# Round-by-round notes on an antibody Fv against an organic hydroperoxide resistance protein

One lysine gave this site its character. It sat on a target helix, and its positive charge had to be answered by whatever the antibody placed opposite. The target was the organic hydroperoxide resistance protein from leotiomyceta, a member of a family known for detoxifying organic peroxides. Everything below, structures and binding outcomes alike, was computed; nothing was measured.

Target sequence: MAKALGGQGDVGKTNPEELFAAGYGACFQSAMNASAISLKIKMPEREEDSVVETTVHLVGDMKKLDMGIRVDMKVKVKGLERNQLEKVVAKAKEVCPYSRATKGNVTTNIEVVHG

Starting antibody, heavy (H:) and light (L:) variable domains, each numbered sequentially: VH: EVQLQQSGAELVKAGASVKLSCPASGLDILGYYSHWVKQRPEQGLEWIGRIFPFIDFTKFDPKFQGKATITADTSSNTAYLQLSSLTSEDTAVYYCAREDYFGNDYWGQGTTLTVSS VL: DIQMTQSSSSFSVSLGDRVTITCKATEDVTFDLAWYQQKPGSAPRLLISGAFFPKTGVPSRFSGSGSGKDYTLSITSLQTEDVATYYCQQDHRIPYTFGGGTKLEIK

Predicted starting complex, target first:
Amino acid sequence: MAKALGGQGDVGKTNPEELFAAGYGACFQSAMNASAISLKIKMPEREEDSVVETTVHLVGDMKKLDMGIRVDMKVKVKGLERNQLEKVVAKAKEVCPYSRATKGNVTTNIEVVHG
Amino acid sequence: EVQLQQSGAELVKAGASVKLSCPASGLDILGYYSHWVKQRPEQGLEWIGRIFPFIDFTKFDPKFQGKATITADTSSNTAYLQLSSLTSEDTAVYYCAREDYFGNDYWGQGTTLTVSS
Amino acid sequence: DIQMTQSSSSFSVSLGDRVTITCKATEDVTFDLAWYQQKPGSAPRLLISGAFFPKTGVPSRFSGSGSGKDYTLSITSLQTEDVATYYCQQDHRIPYTFGGGTKLEIK
């Protein structure tokens, strides 16, 4: 087992929640970039100045086999006015494939942190 | 042209059931959510529930579970709302609604349901 | 459930006015907020989606704003055809609840 070789599986991300979080976060960042172009808002050129931190939580009742997920995102983008960033995030929620796929089933909370 | 042509007004006795229909043209029901919304006179709008017909997947406001059943018939491009155990509180206008892939919404004209004692 | 409150049930307005209609949610809905217009005898019409984005065919005098729990629909230079009832709706979490509505009436 990968665990026997150093304390974690090869990726340490075999947890399904972490894989979903990584996919959603990456997709949401792409959606924000596309949305900004559509809104004629310039995103920062440096990758480190635009970060989407995504956490997925298991929710529900295991005893009833009524389990689901909740997504929490923190969006940190430098060099934008707050109202510009809010519009980019709002548009990204409408166009992001993960956001569209989860709508009505998975609660997704987004905190906008600008700098 | 997209049209949602809801079934006509209904007068139904308390305790009975009714099934309202919302046939659509110009937009395939299969790939989009169909919603049902209730509006009582001088009351606001209440979202009842929705169906995704491709996989027959429904969700309801909890207060309508047991009262409402939402179905779809993809071959006739029609969404349905069935209401059971009717009471005077069910007297309302019922709208069906759906979105296209551009985010535009389409609403039926509404079906007036009157529940008599 | 997320409750949506529109603080005013009606406004008396004059043509050409700037009108501001507010909507407050009991939880942060993170821009999952729509505005609808309804005229007597007609179905609702979606005006604004995603808190900010007017739908095709909506006059430019309509705009949406807000964040978190607090959202606003603004109408600049009110026209006769804008006399209607306006509803907000959250689509953040099922059930997708509506506000109680705000009716505009001409003075």
């Amino acid at each position: 087992m990968a665990k026997a070789l150093g304390g974690q599986g090869d990726v340490g991300k075999t947890n399904p929640e972490e894989l979903f979080a990584a996919g959603y976060g990456a997709c949401f960042q792409s959606a924000m970039n596309a949305s900004a172009i559509s809104l004629k808002i310039k995103m920062p050129e440096r990758e480190e100045d635009s970060v989407v931190e995504t956490t997925v939580h298991l929710v529900g009742d295991m005893k009833k086999l009524d389990m689901g997920i909740r997504v929490d995102m923190k969006v940190k983008v430098k060099g934008l006015e707050r109202n510009q960033l809010e519009k980019v995030v709002a548009k990204a929620k409408e166009v992001c494939p993960y956001s569209r796929a989860t709508k009505g089933n998975v609660t997704t909370n987004i905190e906008v942190v600008h700098g | 042209e997209v049209q949602l042509q809801q079934s006509g007004a209904e007068l139904v006795k308390a305790g009975a059931s009714v099934k309202l229909s919302c046939p659509a043209s110009g937009l395939d029901i299969l790939g989009y959510y169909s919603h049902w919304v209730k509006q009582r006179p001088e009351q606001g709008l209440e979202w009842i529930g929705r169906i995704f017909p491709f996989i027959d997947f429904t969700k309801f406001d909890p207060k309508f579970q047991g009262k409402a059943t939402i179905t779809a018939d993809t071959s006739s491009n029609t969404a349905y709302l069935q209401l059971s155990s009717l009471t005077s509180e069910d007297t309302a206008v019922y709208y069906c609604a759906r979105e296209d892939y551009f985010g535009n919404d389409y609403w039926g004209q509404g079906t007036t349901l009157t529940v008599s004692s | 459930d997320i409750q949506m409150t529109q603080s005013s049930s009606s406004f008396s307005v004059s043509l050409g006015d700037r009108v501001t209609i507010t909507c407050k949610a009991t939880e942060d809905v993170t821009f999952d907020l729509a505005w609808y217009q309804q005229k007597p005898g007609s179905a609702p019409r979606l005006l604004i989606s995603g808190a900010f984005f007017p739908k095709t065919g909506v006059p430019s005098r309509f705009s949406g704003s807000g964040s978190g729990k607090d959202y606003t629909l603004s109408i600049t230079s009110l026209q006769t055809e804008d006399v209607a009832t306006y509803y907000c709706q959250q689509d953040h979490r099922i059930p997708y609840t509506f506000g109680g509505g705000t009716k505009l009436e001409i003075k």

The lysine was target Lys93. In the starting model, L:Thr30 in CDR-L1 hydrogen-bonded to it through both backbone and side chain, and L:Asp32 formed a salt bridge with it. Beside it, L:Phe31, L:Phe52 and L:Phe53 covered a helical patch around target Glu86, Lys87 and Ala90. L:Ser49 and L:Gly50 bonded to target Glu94, while L:Asp91 paired with target Lys103. L:Ile94 and L:Tyr96 met target Gly104. The steady contacts all came from the light chain.

Each round edited the current lead, and a design replaced that lead only if the model ranked it better.

## Round 1: serine for L:Thr30, leucine for L:Phe53

This round put serine in place of L:Thr30 and leucine in place of L:Phe53. Computed binding went down sharply, and the lead stayed as it was. L:Phe53, in CDR-L2, had lain against target Leu39, Lys87, Ala90, Lys91 and Glu94. With the edits, the model no longer settled on a reliable placement, so no new contacts could be read. Serine kept a hydroxyl, whereas leucine gave up the aromatic ring; that loss may have mattered more, but the pair was not separated.

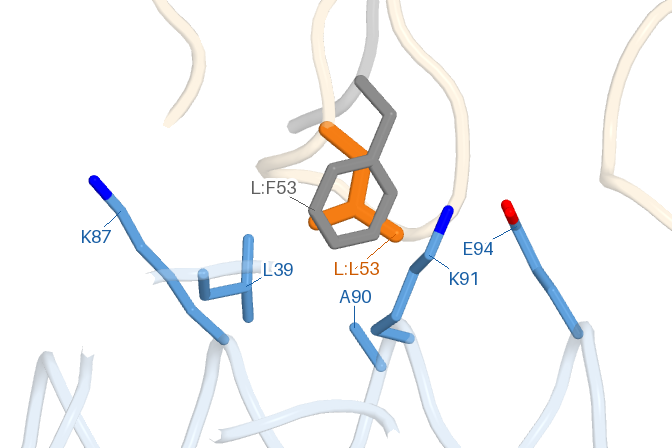
Close-up of leucine in place of L:Phe53, with the old side chain gray, the new one orange, and target Leu39, Lys87, Ala90, Lys91 and Glu94 blue. In every panel, a dashed line is a polar contact in that particular model; the text follows the consensus of the predictions, so the two can differ.

## Round 2: leucine for L:Phe52, tyrosine for L:Phe53

Leucine in place of L:Phe52 and tyrosine in place of L:Phe53 were tried together on the unchanged lead. The design was far less likely to bind, by the model, and was dropped. Both phenylalanines had rested on target Lys87 and Ala90, with L:Phe52 also reaching Glu86. Again the variant had no dependable pose. Tyrosine kept a ring but added a polar hydroxyl, which may have suited this largely nonpolar contact poorly; the leucine could equally have been at fault.

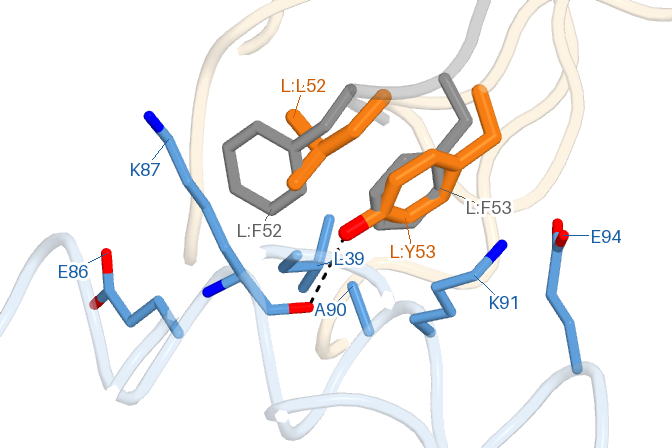
Close-up of tyrosine in place of L:Phe53 and leucine in place of L:Phe52, with target Leu39, Glu86, Lys87, Ala90, Lys91 and Glu94.

## Round 3: arginine for H:Tyr33

A single edit placed arginine in place of H:Tyr33, in CDR-H1. The modelled interface improved, and this design became the current lead. The tyrosine had only brushed target Lys103. The arginine side chain hydrogen-bonded to the backbone of target Arg100. Two positive side chains might have been expected to repel, but a backbone bond does not depend on the target's side-chain charge, which probably explains why arginine was acceptable here.

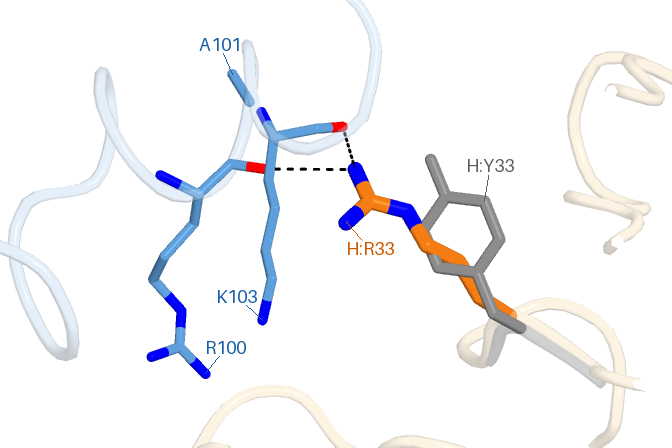
Close-up of arginine in place of H:Tyr33, with target Arg100, Ala101 and Lys103.

## Round 4: isoleucine for H:Tyr101, glutamate for L:Asp32, threonine for L:Phe52, tyrosine for L:Phe53

Four edits went onto the new lead: isoleucine in place of H:Tyr101, glutamate in place of L:Asp32, threonine in place of L:Phe52 and tyrosine in place of L:Phe53. The modelled interface deteriorated badly, and the lead was kept. H:Tyr101 had bonded through its backbone to target Arg100 and lain against it, L:Asp32 had held Lys93, and the two phenylalanines had covered the helix. None of the replacements could be placed with confidence. Small, polar threonine could not offer the nonpolar surface of L:Phe52, a likely cost, though four changes at once assign no blame.

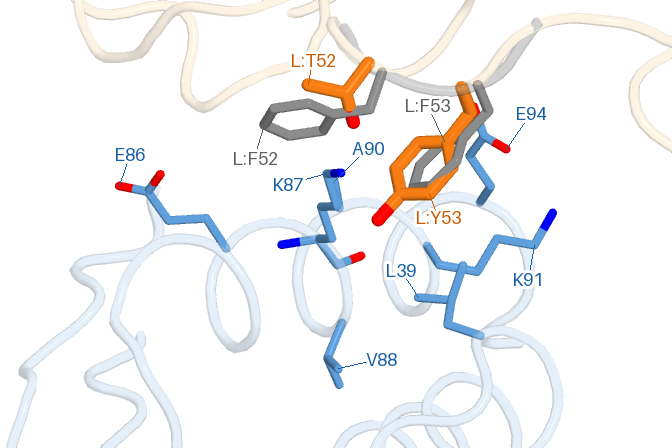
Close-up of tyrosine in place of L:Phe53 and threonine in place of L:Phe52, laid onto the earlier design's pose, with target Leu39, Glu86, Lys87, Val88, Ala90, Lys91 and Glu94.

## Round 5: glutamine for L:Thr30

Glutamine in place of L:Thr30 was tried alone. Computed binding held about level, so the lead did not change. Threonine had bonded to Lys93 through backbone and side chain and touched target Asn109 and Ile110. Glutamine kept the backbone bond, while its longer side chain bonded to Asn109 and to the backbone of Ile110. Elsewhere, L:Phe31 lost its contact with Val112 and L:His92 its bond to Asn109. New polar contacts probably offset the old ones.

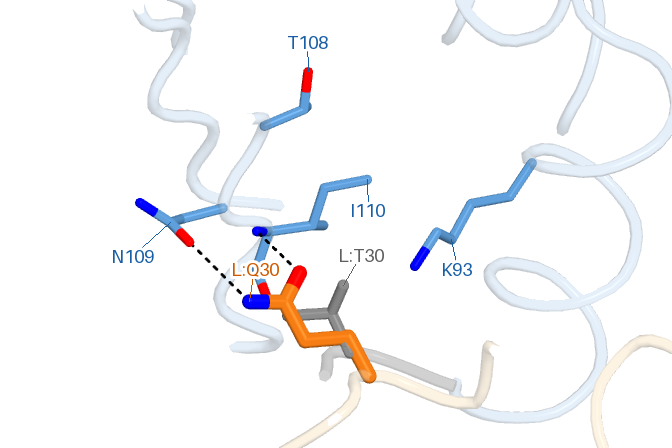
Close-up of glutamine in place of L:Thr30, with target Lys93, Thr108, Asn109 and Ile110.

## Round 6: glutamine for H:Asp100, tryptophan for L:Thr30

Glutamine in place of H:Asp100 came with tryptophan in place of L:Thr30. The pair was less likely to bind, by the model, and was not carried forward. H:Asp100 had no steady target contact before or after. Tryptophan kept the backbone bond to Lys93, bonded to Asn109 and spread over Asn109, Ile110 and Glu111, but the side-chain bond to Lys93 was gone. H:Tyr101 also lost its backbone bond to Arg100, and L:Phe31 its contacts with Val89 and Val112. The bulk of tryptophan may have disturbed these neighbours; the other edit was not ruled out.

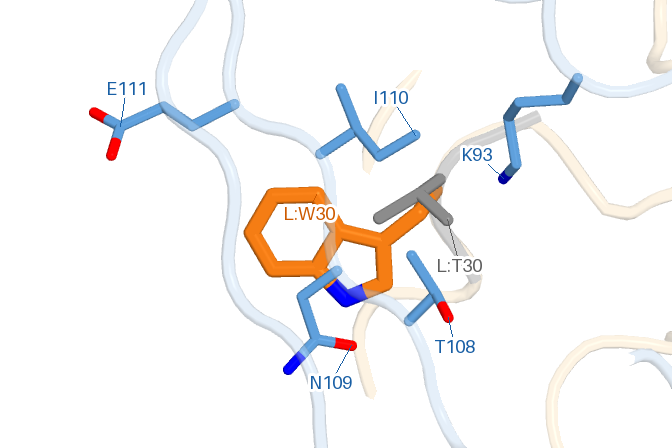
Close-up of tryptophan in place of L:Thr30, with target Lys93, Thr108, Asn109, Ile110 and Glu111.

## Round 7: lysine for H:Tyr101, glycine for H:Phe102, glutamine for L:Thr30, asparagine for L:Arg93

This round combined lysine in place of H:Tyr101, glycine in place of H:Phe102, glutamine in place of L:Thr30 and asparagine in place of L:Arg93. Computed binding went up, and all four edits were carried into the current lead. H:Lys101 still lay against Arg100 but lost the backbone bond. Positions H:102 and L:93 had only loose contacts throughout. L:Gln30 bonded much as it had alone, when it brought no clear change, so it probably did not account for the gain by itself. L:Phe53 regained Leu39, but several other contacts disappeared. The contacts did not explain the improvement.

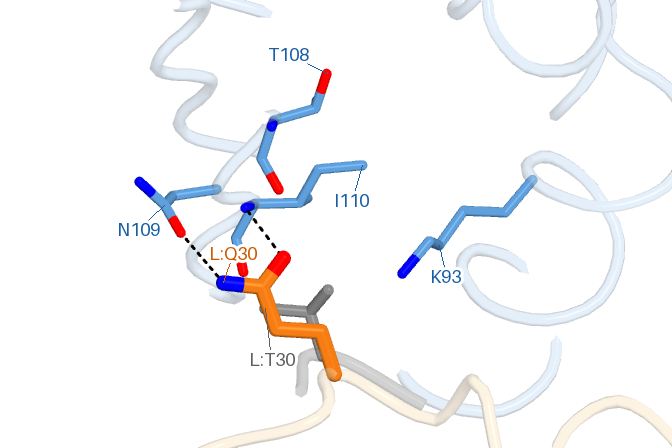
Close-up of glutamine in place of L:Thr30, with target Lys93, Thr108, Asn109 and Ile110.

## Round 8: phenylalanine for H:Lys101

Phenylalanine in place of H:Lys101, in CDR-H3, was the only edit. The model saw no clear difference, and lysine stayed in the lead. Both side chains lay against target Arg100. Lysine's long hydrocarbon stretch and phenylalanine's ring probably offered comparable nonpolar surface.

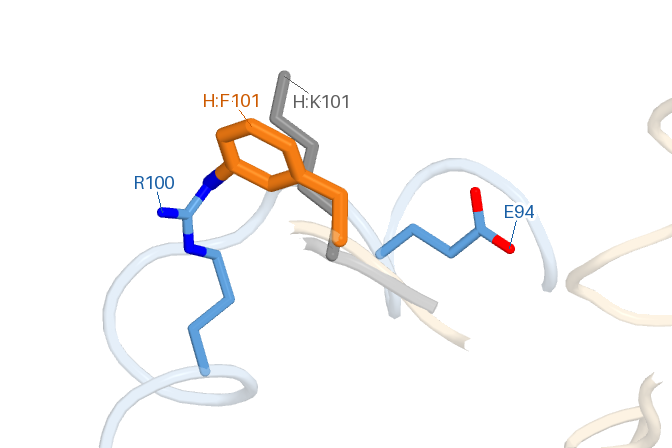
Close-up of phenylalanine in place of H:Lys101, with target Glu94 and Arg100.

## Round 9: alanine for H:Phe54, asparagine for L:His92

Alanine replaced H:Phe54 in CDR-H2, and asparagine replaced L:His92 in CDR-L3. The modelled interface improved, and both edits joined the current lead. H:Phe54 had made no steady contact, so trimming it cost none directly. L:His92 had loosely neared Lys93, Thr108 and Asn109; asparagine stayed near Lys93 alone. Meanwhile, H:Asp100 gained a backbone bond to Arg100, and L:Gln30 exchanged its Asn109 bond for one to the backbone of Thr108. Those shifts may have helped, but neither edit was isolated.

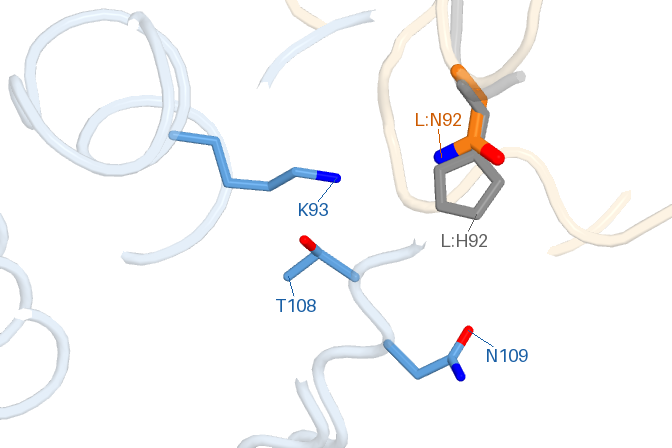
Close-up of asparagine in place of L:His92, with target Lys93, Thr108 and Asn109.

## Round 10: isoleucine for H:Arg33, tryptophan for H:Asp100 and H:Lys101, tyrosine for L:Phe53

The edits were isoleucine in place of H:Arg33, tryptophan in place of both H:Asp100 and H:Lys101, and tyrosine in place of L:Phe53. Computed binding fell a long way, and the lead stood. H:Arg33 had bonded to the backbone of Arg100, H:Asp100 had formed a salt bridge with that arginine, and H:Lys101 had lain against Glu94 and Val95. The variant gave no trustworthy pose. Isoleucine's side chain cannot hydrogen-bond, so that contact at least was probably lost; the share of each edit remained unknown.

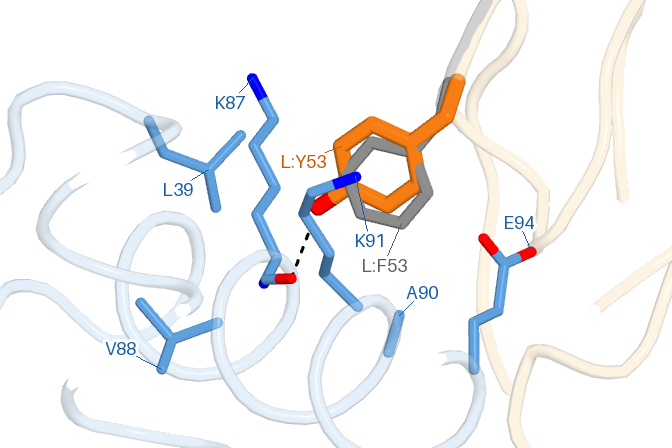
Close-up of tyrosine in place of L:Phe53, with target Leu39, Lys87, Val88, Ala90, Lys91 and Glu94.

## Round 11: aspartate for H:Gly31, glutamate for H:Asp105, isoleucine for L:Val29, asparagine for L:Gln30

Aspartate in place of H:Gly31, glutamate in place of H:Asp105, isoleucine in place of L:Val29 and asparagine in place of L:Gln30 were combined. The modelled interface deteriorated, and none was kept. Asparagine preserved the backbone bond to Lys93 and the bond to the backbone of Thr108, but lost Ile110 and its contact with Asn109, plausibly because it is shorter. H:Glu99 also lost its salt bridge with Lys103. The two heavy-chain edits touched nothing steadily, and the combination hid their effects.

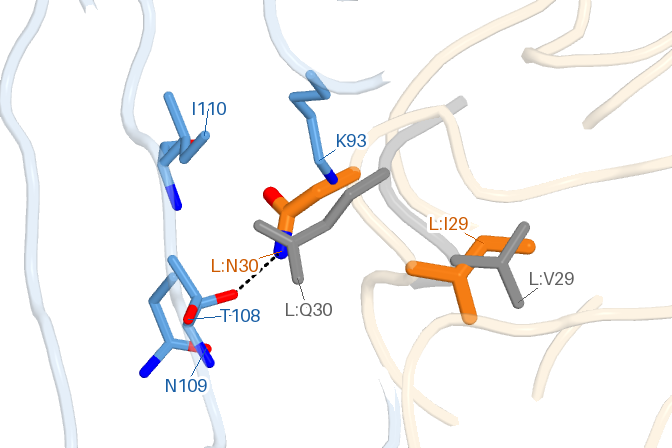
Close-up of asparagine in place of L:Gln30 and isoleucine in place of L:Val29, with target Lys93, Thr108, Asn109 and Ile110.

## Round 12: glutamate for H:Asp100, tyrosine for L:Phe53

Glutamate in place of H:Asp100 accompanied tyrosine in place of L:Phe53. The design was less likely to bind, by the model, and the lead was retained. Glutamate kept the backbone bond to Arg100 but not the salt bridge, despite carrying the same charge. Tyrosine still touched Leu39, Ala90 and Lys91, and bonded to the backbone of Lys87. That new bond evidently did not rescue the pair, perhaps because the hydroxyl brought polarity to a mostly nonpolar contact.

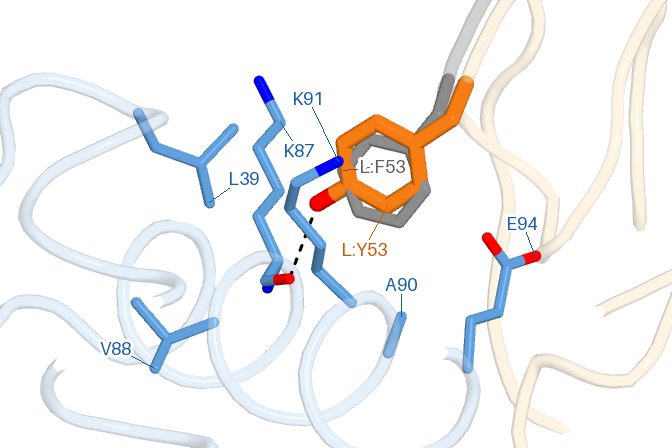
Close-up of tyrosine in place of L:Phe53, with target Leu39, Lys87, Val88, Ala90, Lys91 and Glu94.

## Round 13: isoleucine for H:Phe52, glycine for H:Asp56

Isoleucine in place of H:Phe52 and glycine in place of H:Asp56 both fell in CDR-H2. Computed binding rose, and the pair entered the current lead. Neither position had steady target contact before or after. H:Arg33 gained a bond to the backbone of Lys103, while H:Phe57 left Asn105 and H:Asp100 lost its backbone bond to Arg100. With gains and losses both present, the contacts gave no firm reason.

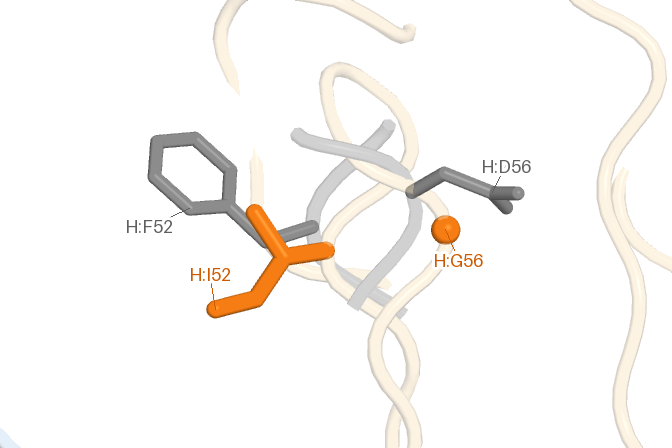
Close-up of isoleucine in place of H:Phe52 and glycine in place of H:Asp56, with no target residue close enough to be drawn.

## Round 14: glutamine for L:Asp91

Glutamine in place of L:Asp91, in CDR-L3, was tried alone. Predicted binding was essentially unchanged, and aspartate remained. Its salt bridge with Lys103 gave way to a hydrogen bond from glutamine. A polar partner was apparently enough at this spot, even without the charge.

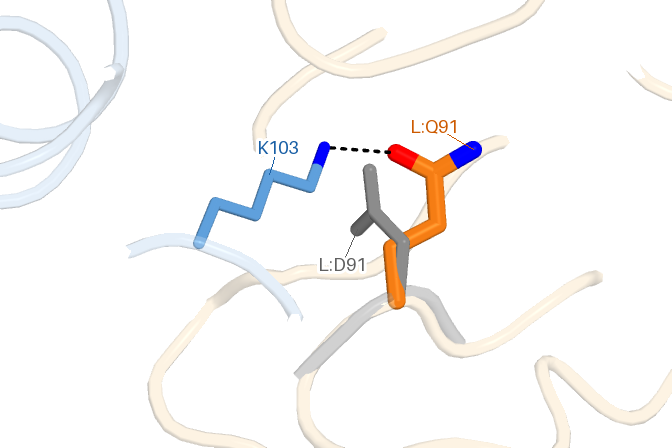
Close-up of glutamine in place of L:Asp91, with target Lys103.

## Round 15: glycine for H:Asp100, isoleucine for L:Val29

Glycine in place of H:Asp100 was paired with isoleucine in place of L:Val29. The model again ranked the design about even with the lead, which was kept. Glycine removed the salt bridge with Arg100, while isoleucine, like valine, only grazed Lys93. The salt bridge may have contributed little, unless the isoleucine masked a small loss.

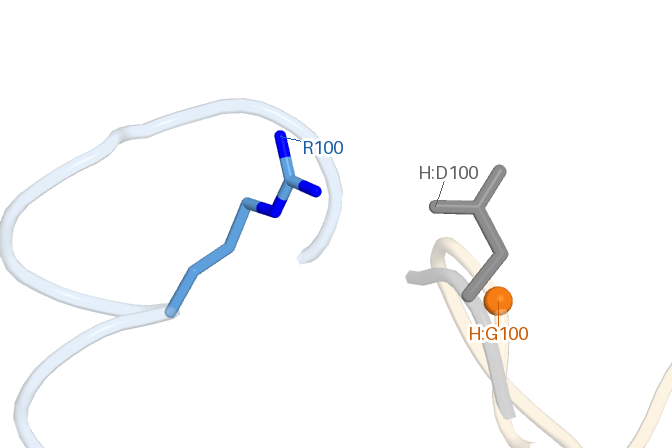
Close-up of glycine in place of H:Asp100, with target Arg100.

## The overall best design

The lead set in round 13 finished as the best, and was far more likely to bind than the starting antibody, by the model.

Final antibody: VH: EVQLQQSGAELVKAGASVKLSCPASGLDILGYRSHWVKQRPEQGLEWIGRIIPAIGFTKFDPKFQGKATITADTSSNTAYLQLSSLTSEDTAVYYCAREDKGGNDYWGQGTTLTVSS VL: DIQMTQSSSSFSVSLGDRVTITCKATEDVQFDLAWYQQKPGSAPRLLISGAFFPKTGVPSRFSGSGSGKDYTLSITSLQTEDVATYYCQQDNNIPYTFGGGTKLEIK

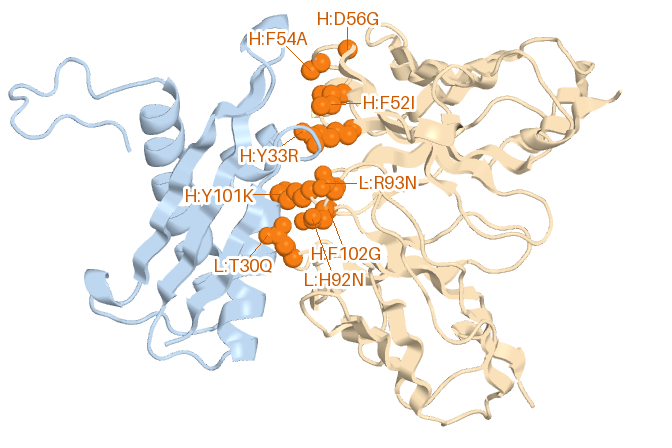
The whole final complex, with the target pale blue, the binder pale orange, and the side chains that differ from the start shown as orange spheres.

## What this target wanted from a binder

The predictions favored a nonpolar, aromatic light-chain surface over the helix around target Lys87 and Ala90. Phenylalanine at L:52 and L:53 was the safest choice: leucine or tyrosine at L:53, and leucine or threonine at L:52, appeared only in designs that lost ground, though never alone.

Around Lys93, they favored keeping L:Asp32 for its negative charge; glutamate there was seen only within a failed combination. At L:30, threonine and glutamine were nearly interchangeable, both keeping the backbone bond to Lys93. Tryptophan and asparagine belonged to weaker combinations and deserved caution.

Near Arg100 and Lys103, arginine at H:33 had the clearest support, having improved the prediction alone through a bond to the target backbone. H:101 suited a side chain with nonpolar surface, whether lysine or phenylalanine. Lys103 accepted either aspartate or glutamine at L:91, and H:Glu99 also paired with it in the final model. The acid at H:100 looked dispensable.

Smaller side chains in CDR-H2, away from steady contact, accompanied two improvements, but their separate effects stayed unresolved. Above all, the predictions advised against disturbing the phenylalanine patch while changing several other contacts at once.